A surface that mixes opposite charges with exposed backbone and nonpolar side chains poses an awkward chemical problem: a binder must cover the greasy parts while offering a partner to each polar group it takes out of water. Such a surface, built from helix, loops and strand, is the site here on small ribosomal subunit protein bS6 from Bacteroidota. Nothing below is measured; every structure and outcome is a computed prediction.

The target sequence: MKRHYETVFILTPVLSQIKVEETVEKIQNFLKEKNAMVEYHESWGLKKLAYSINNKTTGYYELIQFQIDYTKASKNKNIISDLDLNFKRDEKVIRFLTVKLDKYALVYAKNRIQKIKSFKIDNYDR

The starting binder, a nanobody: DVQLVESGGGLVQAGGSLRLSCAASGFTFDSPFQYWGRQAPGKGREWVSDINSNNGDTYYASSVKGRFTISRDNAKNTLYLQMNNLKPEDTALYYCVKNRQISDDLYEKVWGQGTQVTVSS

Co-folded model of the target and the binder:
């Protein structure tokens, strides 16, 4: 059975762009090594936080959508808990949220991604 | 809201022992996952040890395995790090970290201020 997930994580604003990319690559490689399929990745850049975390008022938002096929080897049964552990141990990750996408959430997520791609140039003009 | 306060640091000679404590206050229905990190002078932060309170599993960085022991007293909401056979390279600011559960599946890190450990040769 295949299940779809979305993780959003926030990285400390003191990182260079290279360190942000390294962190994202680490998470993507972890997912691939656990036989998850990365379906979509989006960087939202440096954004203002709704409230201060560790005296920081901004953070780098990253979004990854992935699929896990639970019909495969038993190591796939723990991938979400192992992902959470990776986030929990990583000093650069100040906040994270991982959710299972149901049928309606999956449609919304796909529509949001398509909408963002269609209007990307317009967002730069704002 | 949630506060972490470390204690038990100090000056110790090589081969000595210290026990660090991290008391949490302002507790909510947070994840039980906590860890110890350290930062040596002029160096980056290093994960040292964590504990999974759900199953009691403990994990250690290779540099401290066999010398340090992490434990937790759930009744006191306190995390401990027993440090034995201390070496000069263990000199660092030691801090605890909690991944606070804000809501279902949403986690946010909280850091303590840290306690200084200095190991003299």
């Amino acid at each position: 059975m295949k299940r779809h997930y979305e993780t959003v994580f926030i990285l400390t604003p003191v990182l260079s762009q290279i360190k942000v990319e390294e962190t994202v690559e680490k998470i993507q490689n972890f997912l691939k090594e656990k036989n998850a399929m990365v379906e979509y990745h989006e960087s939202w850049g440096l954004k203002k936080l709704a409230y201060s975390i560790n005296n920081k008022t901004t953070g780098y938002y990253e979004l990854i959508q992935f699929q896990i096929d639970y019909t495969k080897a038993s190591k796939n049964k723990n991938i979400i808990s192992d992902l959470d552990l990776n986030f929990k141990r990583d000093e650069k990750v100040i906040r994270f949220l991982t959710v299972k996408l149901d049928k309606y959430a999956l449609v919304y997520a796909k529509n949001r991604i398509q909408k963002i791609k269609s209007f990307k140039i317009d967002n730069y003009d704002r | 809201d949630v506060q972490l306060v470390e204690s038990g640091g100090g000056l110790v000679q090589a081969g000595g022992s210290l026990r660090l404590s991290c008391a949490a206050s302002g507790f909510t229905f947070d994840s039980p996952f906590q860890y110890w990190g350290r930062q040596a002078p002029g160096k980056g932060r290093e994960w040292v040890s964590d504990i999974n309170s759900n199953n009691g599993d403990t994990y250690y960085a290779s540099s401290v395995k066999g010398r340090f022991t992490i434990s937790r007293d759930n009744a006191k909401n306190t995390l401990y790090l027993q440090m034995n056979n201390l070496k000069p390279e263990d000199t660092a600011l030691y801090y605890c970290v909690k991944n606070r559960q804000i809501s279902d599946d949403l986690y946010e890190k909280v850091w303590g201020q840290g306690t200084q450990v200095t190991v003299s040769s």

Numbering runs sequentially along each chain and follows no antibody scheme. Each round makes one or more replacements in the incumbent, the best binder so far, and is judged against it.

Round 1 makes N99Q in CDR3, where the asparagine rests against target K88 and hydrogen-bonds to its backbone. Compared with the incumbent, N99Q produces far looser predicted binding. The variant cannot be placed reliably on the target. Glutamine keeps the amide but adds a methylene, so it may overshoot the backbone partner.

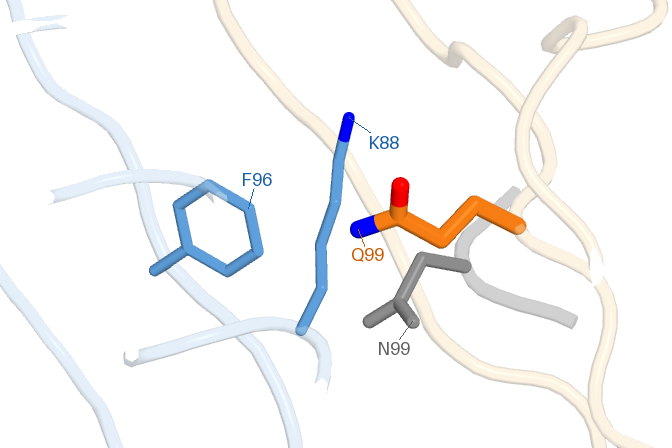
N99Q beside target K88 and F96, with the old side chain gray, the new one orange and target residues blue. The close-ups each come from a single predicted structure, whose polar contacts are dashed; the description keeps to bonds found in a majority of the models.

Round 2 tries D104N/Y107S/K109F in CDR3. D104 grazes target L97, while Y107 lies against target K88 and F96 and pairs with the F96 backbone. K109 hydrogen-bonds to the target backbone at F87, K88, D90, V93 and I94. The variant's modelled grip loosens sharply, and no dependable pose emerges. Phenylalanine cannot donate lysine's side-chain hydrogen bonds and serine lacks tyrosine's ring, though no single replacement can be blamed.

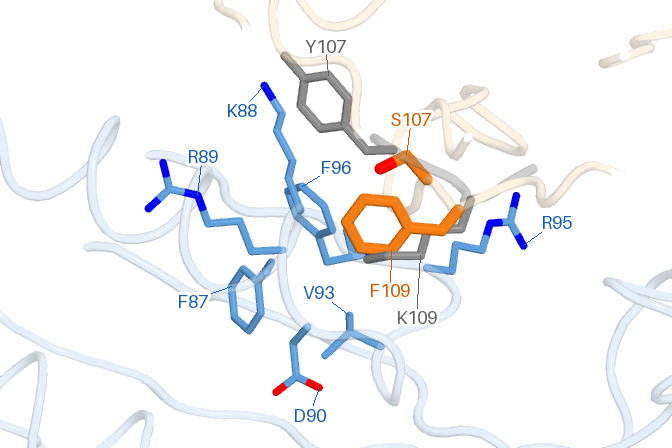
K109F and Y107S, overlaid on the earlier pose, near target F87, K88, D90, V93 and F96.

Round 3 introduces S53P at a CDR2 position with no lasting target contact. Predicted engagement intensifies, and this variant becomes the incumbent. Proline makes no lasting contact either, so the interface does not explain the gain; its ring might steady the loop.

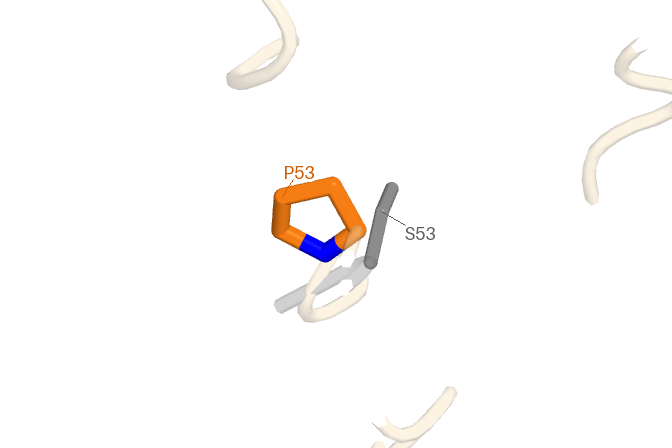
S53P, with no target residue near enough to draw.

Round 4 tests Y107W, at the tyrosine lying against target K88 and F96. In the prediction it seems binding-neutral, and the incumbent stays. Tryptophan keeps both contacts and the backbone bond to F96, suggesting that either aromatic ring covers the available surface.

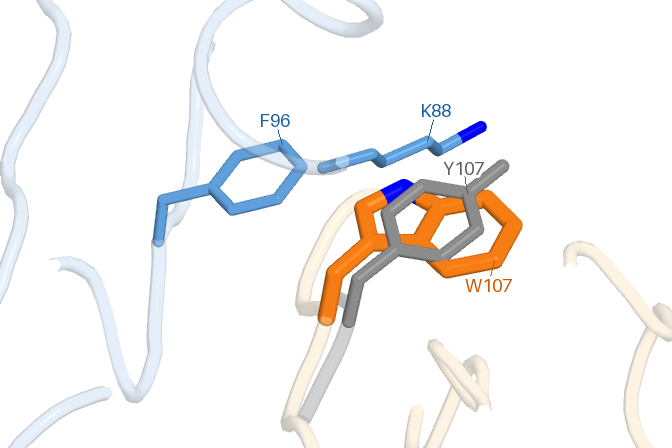
Y107W beside target K88 and F96.

Round 5 makes V97Y at the base of CDR3, where valine only brushes target E91. The replacement produces looser computed binding than the incumbent. Tyrosine meets E91 and hydrogen-bonds to the backbone of target R89. However, binder Y35 loses E91 and settles against target K88, and binder F33 loses target L85. The added bulk probably displaces a useful neighbor.

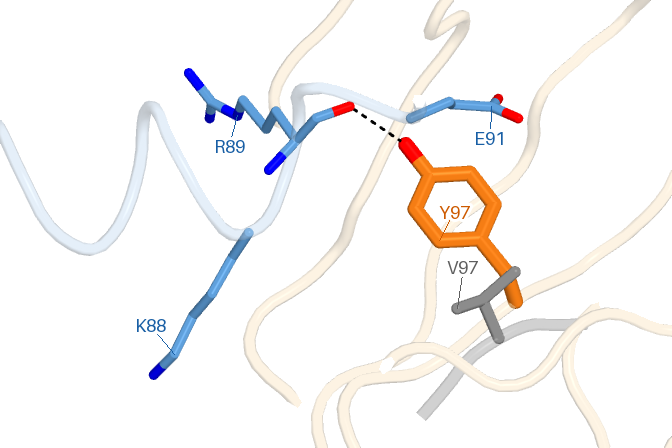
V97Y beside target K88, R89 and E91.

Round 6 tries Y35E in CDR1, replacing a tyrosine that touches and hydrogen-bonds to target E91. The predicted grip loosens greatly. No trustworthy pose remains, but a plausible cause is repulsion, since a carboxylate now replaces a donor beside another carboxylate.

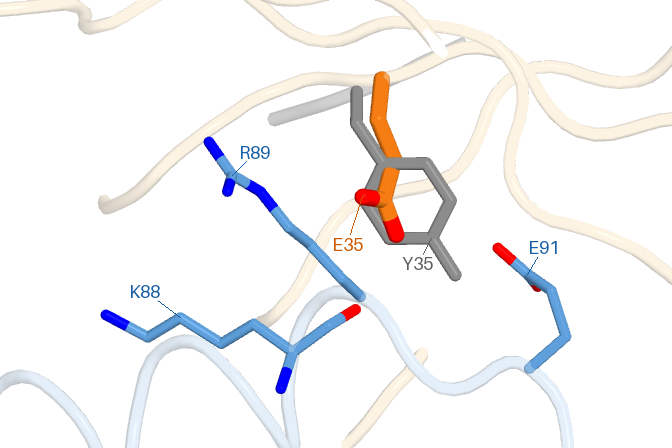
Y35E near target K88, R89 and E91.

Round 7 changes the same partner of target E91 with Y35Q. Modelled engagement remains about steady, and the incumbent keeps Y35. Glutamine bonds to the backbone of target K88 instead, while binder Y95 loses E91 and binder F33 loses K88. In this background, the new bond may offset those losses.

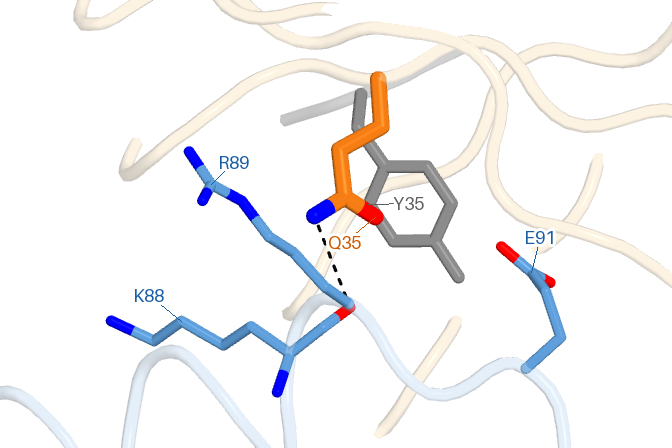
Y35Q near target K88, R89 and E91.

Round 8 combines N99Q/D104W/D105L. N99 bonds to the backbone of target K88, D104 has no stable contact, and D105 skims target residues F96 through V99. The set is predicted to hurt binding badly, leaving no reliable pose. N99Q did as much alone and could account for this, so little is learned about the other two.

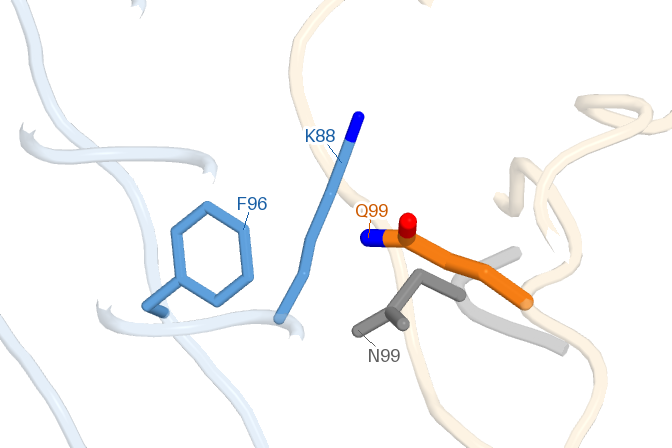
N99Q beside target K88 and F96.

Round 9 makes Q34E/I102L/D105Q. Neither Q34 in CDR1 nor I102 in CDR3 touches the target consistently, and D105 skims the target strand from F96 to V99. Together they produce tighter predicted binding, and all three pass into the incumbent. Q105 rests against target V99, L102 lightly meets target Y51 and R95, and E34 has no steady partner. A neutral, longer side chain at 105 may suit the strand better, but the credit cannot be divided.

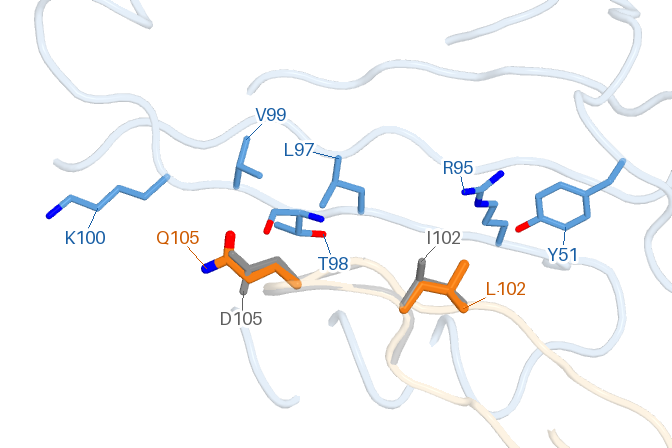
D105Q and I102L near target Y51, R95, L97, T98 and V99.

Round 10 tries F33L/D104S/L106I. F33 in CDR1 covers target L85, K88 and R89, D104 has no regular partner, and L106 lies against target R95 and L97. The computed grip loosens markedly. L33 keeps L85 and K88 but not R89, and S104 remains unengaged. I106 adds target Y51 to its contacts, while binder E108 loses its packing against target Y51 and I53, and binder W111 leaves target N54. The reshaped side chain at 106 may disturb its neighbors, although this round does not isolate it.

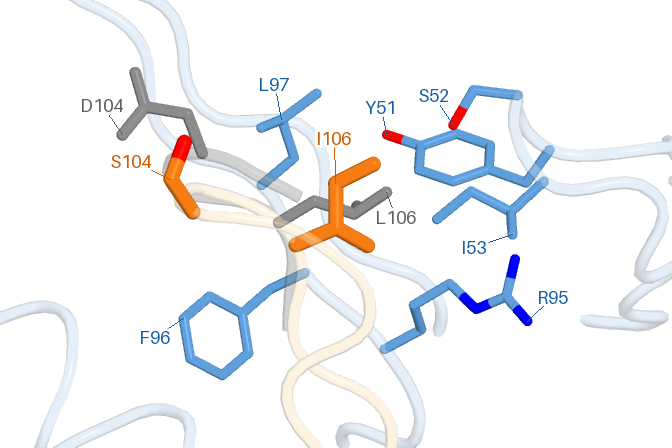
L106I and D104S near target Y51, I53, R95 and L97.

Round 11 makes Y35A, at the tyrosine bonded to target E91. Predicted engagement fades. Alanine makes no steady contact, and binder E108 stops packing against target R95. Binder K109 picks up contacts with target N54 and V93, apparently too little to make up for the missing ring and hydroxyl.

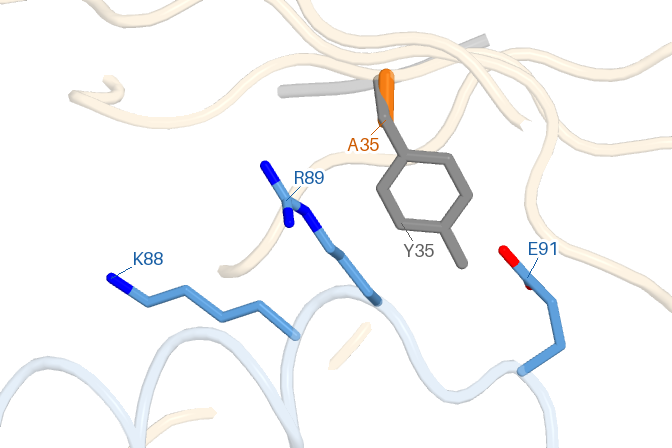
Y35A near target K88, R89 and E91.

Round 12 repeats Y35Q on the present incumbent, where Y35 still holds target E91. This time it is predicted to hurt binding severely. Glutamine again bonds to the backbone of target K88, and binder Y95 again loses its hydrogen bond to E91. Binder Y59 gains target R89 as binder F33 loses it, and binder E108 no longer packs against target R95. The contacts do not clearly explain the contrast with round 7, but the backgrounds differ by Q34E/I102L/D105Q, so tolerance for glutamine seems to depend on context.

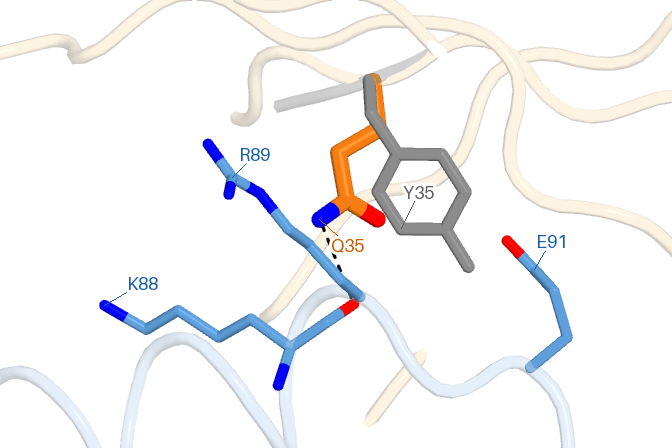
Y35Q with target K88, R89 and E91.

Round 13 tests L106V, at the leucine lying against target R95 and L97. Relative to the incumbent, it produces looser modelled binding. Valine touches the same two residues, so no lost partner explains the drop. Being shorter and branched nearer the backbone, it may fill the space less snugly.

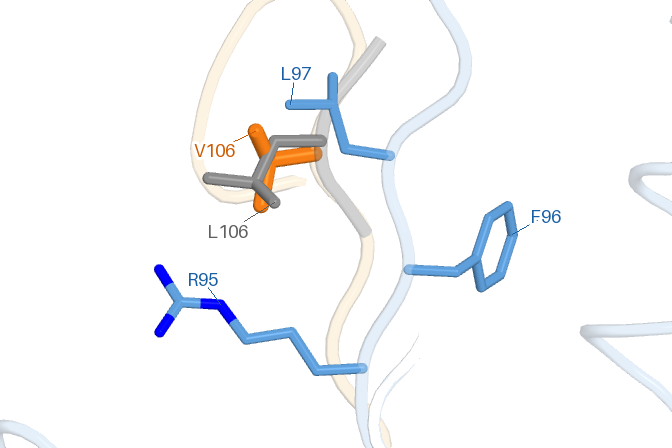
L106V beside target R95, F96 and L97.

Round 14 combines F33Y/N99I/D104E. F33 covers target L85, K88 and R89, N99 bonds to the K88 backbone, and D104 has no steady partner. The predicted grip loosens greatly. Y33 keeps L85 and K88 and hydrogen-bonds to R89, I99 touches K88 without the backbone bond, and E104 stays unengaged. Binder K109 shifts its packing from target I94 to V93, and binder E108 loses packing against target R95. Losing the asparagine's bond is a likely cause, consistent with round 1, though the other replacements may contribute.

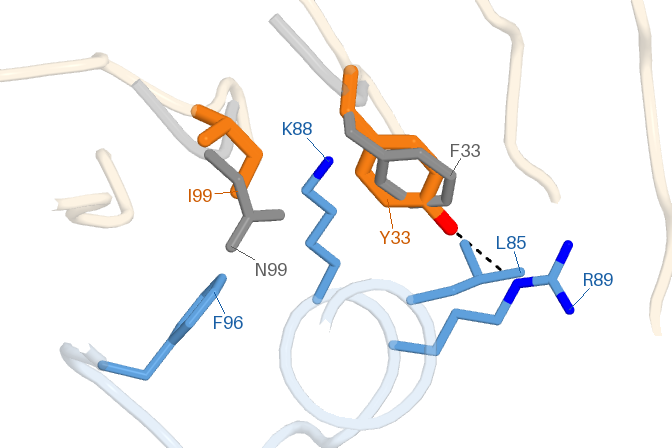
F33Y and N99I near target L85, K88, R89 and F96.

Round 15 makes F33P, replacing the ring that covers target L85, K88 and R89. Computed engagement intensifies, and the variant becomes the incumbent. Proline itself has no lasting contact, but the interface around it shifts. Binder N52 meets L85, binder D50 packs against R89 as binder W47 leaves it, and binder R45 trades packing for a salt bridge with target E91. Proline may shape CDR1 so that these polar residues seat better.

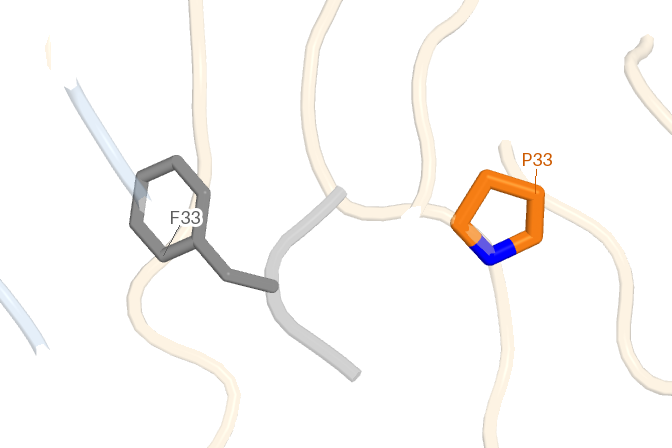
F33P, with the old binder overlaid on the new pose and no target residue near enough to draw.

Round 16 tries N52D/R100Y/Q105G. N52 in CDR2 touches target L85, R100 has no steady contact, and Q105 now rests against target T98. The set is expected to hurt binding heavily, so the incumbent stands. D52 loses L85, Y100 finds no partner, and G105 only grazes target L97. A charge beside leucine and a more flexible CDR3 could each be costly, but their effects are not separated.

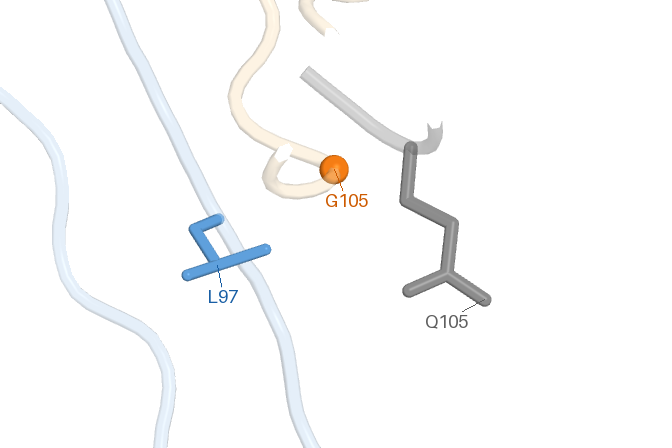
Q105G near target L97, with the old binder overlaid on the new pose.

The best design overall is the round 15 variant, which carries F33P/Q34E/S53P/I102L/D105Q and is predicted to bind far better than the start.

Its sequence: DVQLVESGGGLVQAGGSLRLSCAASGFTFDSPPEYWGRQAPGKGREWVSDINPNNGDTYYASSVKGRFTISRDNAKNTLYLQMNNLKPEDTALYYCVKNRQLSDQLYEKVWGQGTQVTVSS

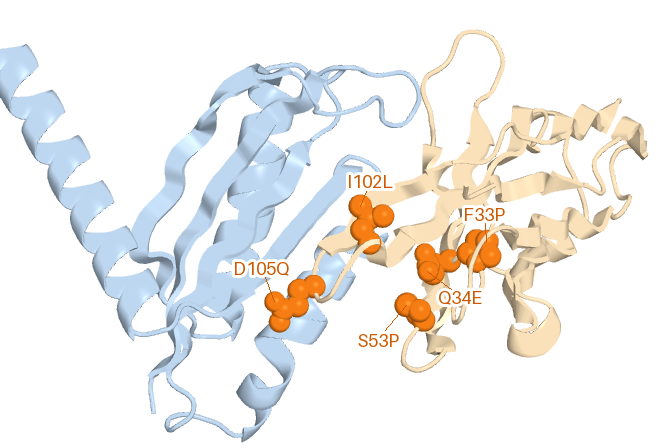
The final complex, with the target pale blue, the binder pale orange and side chains that differ from the start as orange spheres.

The predictions favor a binder whose CDR3 pairs with the target's backbone. That means a short amide at binder position 99 for target K88, a tyrosine or tryptophan at 107 against target K88 and F96, and a lysine at 109 bonding to the backbone of target F87, D90, V93 and I94. Leucine is preferred to valine at 106, over target R95 and L97, and glutamine at 105 lies along the same strand. The evidence for 105 and 109 comes only from contacts and combined replacements.

The target's charges are best met by complementary partners. Target E91 is held by binder Y35, R45, Y95 and W111, target R89 by binder D50 and Y59, and target R95 by binder E108. Of these binder positions only 35 is varied, and tyrosine is its most dependable occupant. Prolines at binder 33 and 53 are favored despite making no steady contact. The predictions argue against an acid or a tiny side chain at 35, a bulky ring at 97 and a longer amide at 99, and against assuming that a replacement tolerated in one background will be tolerated in the next.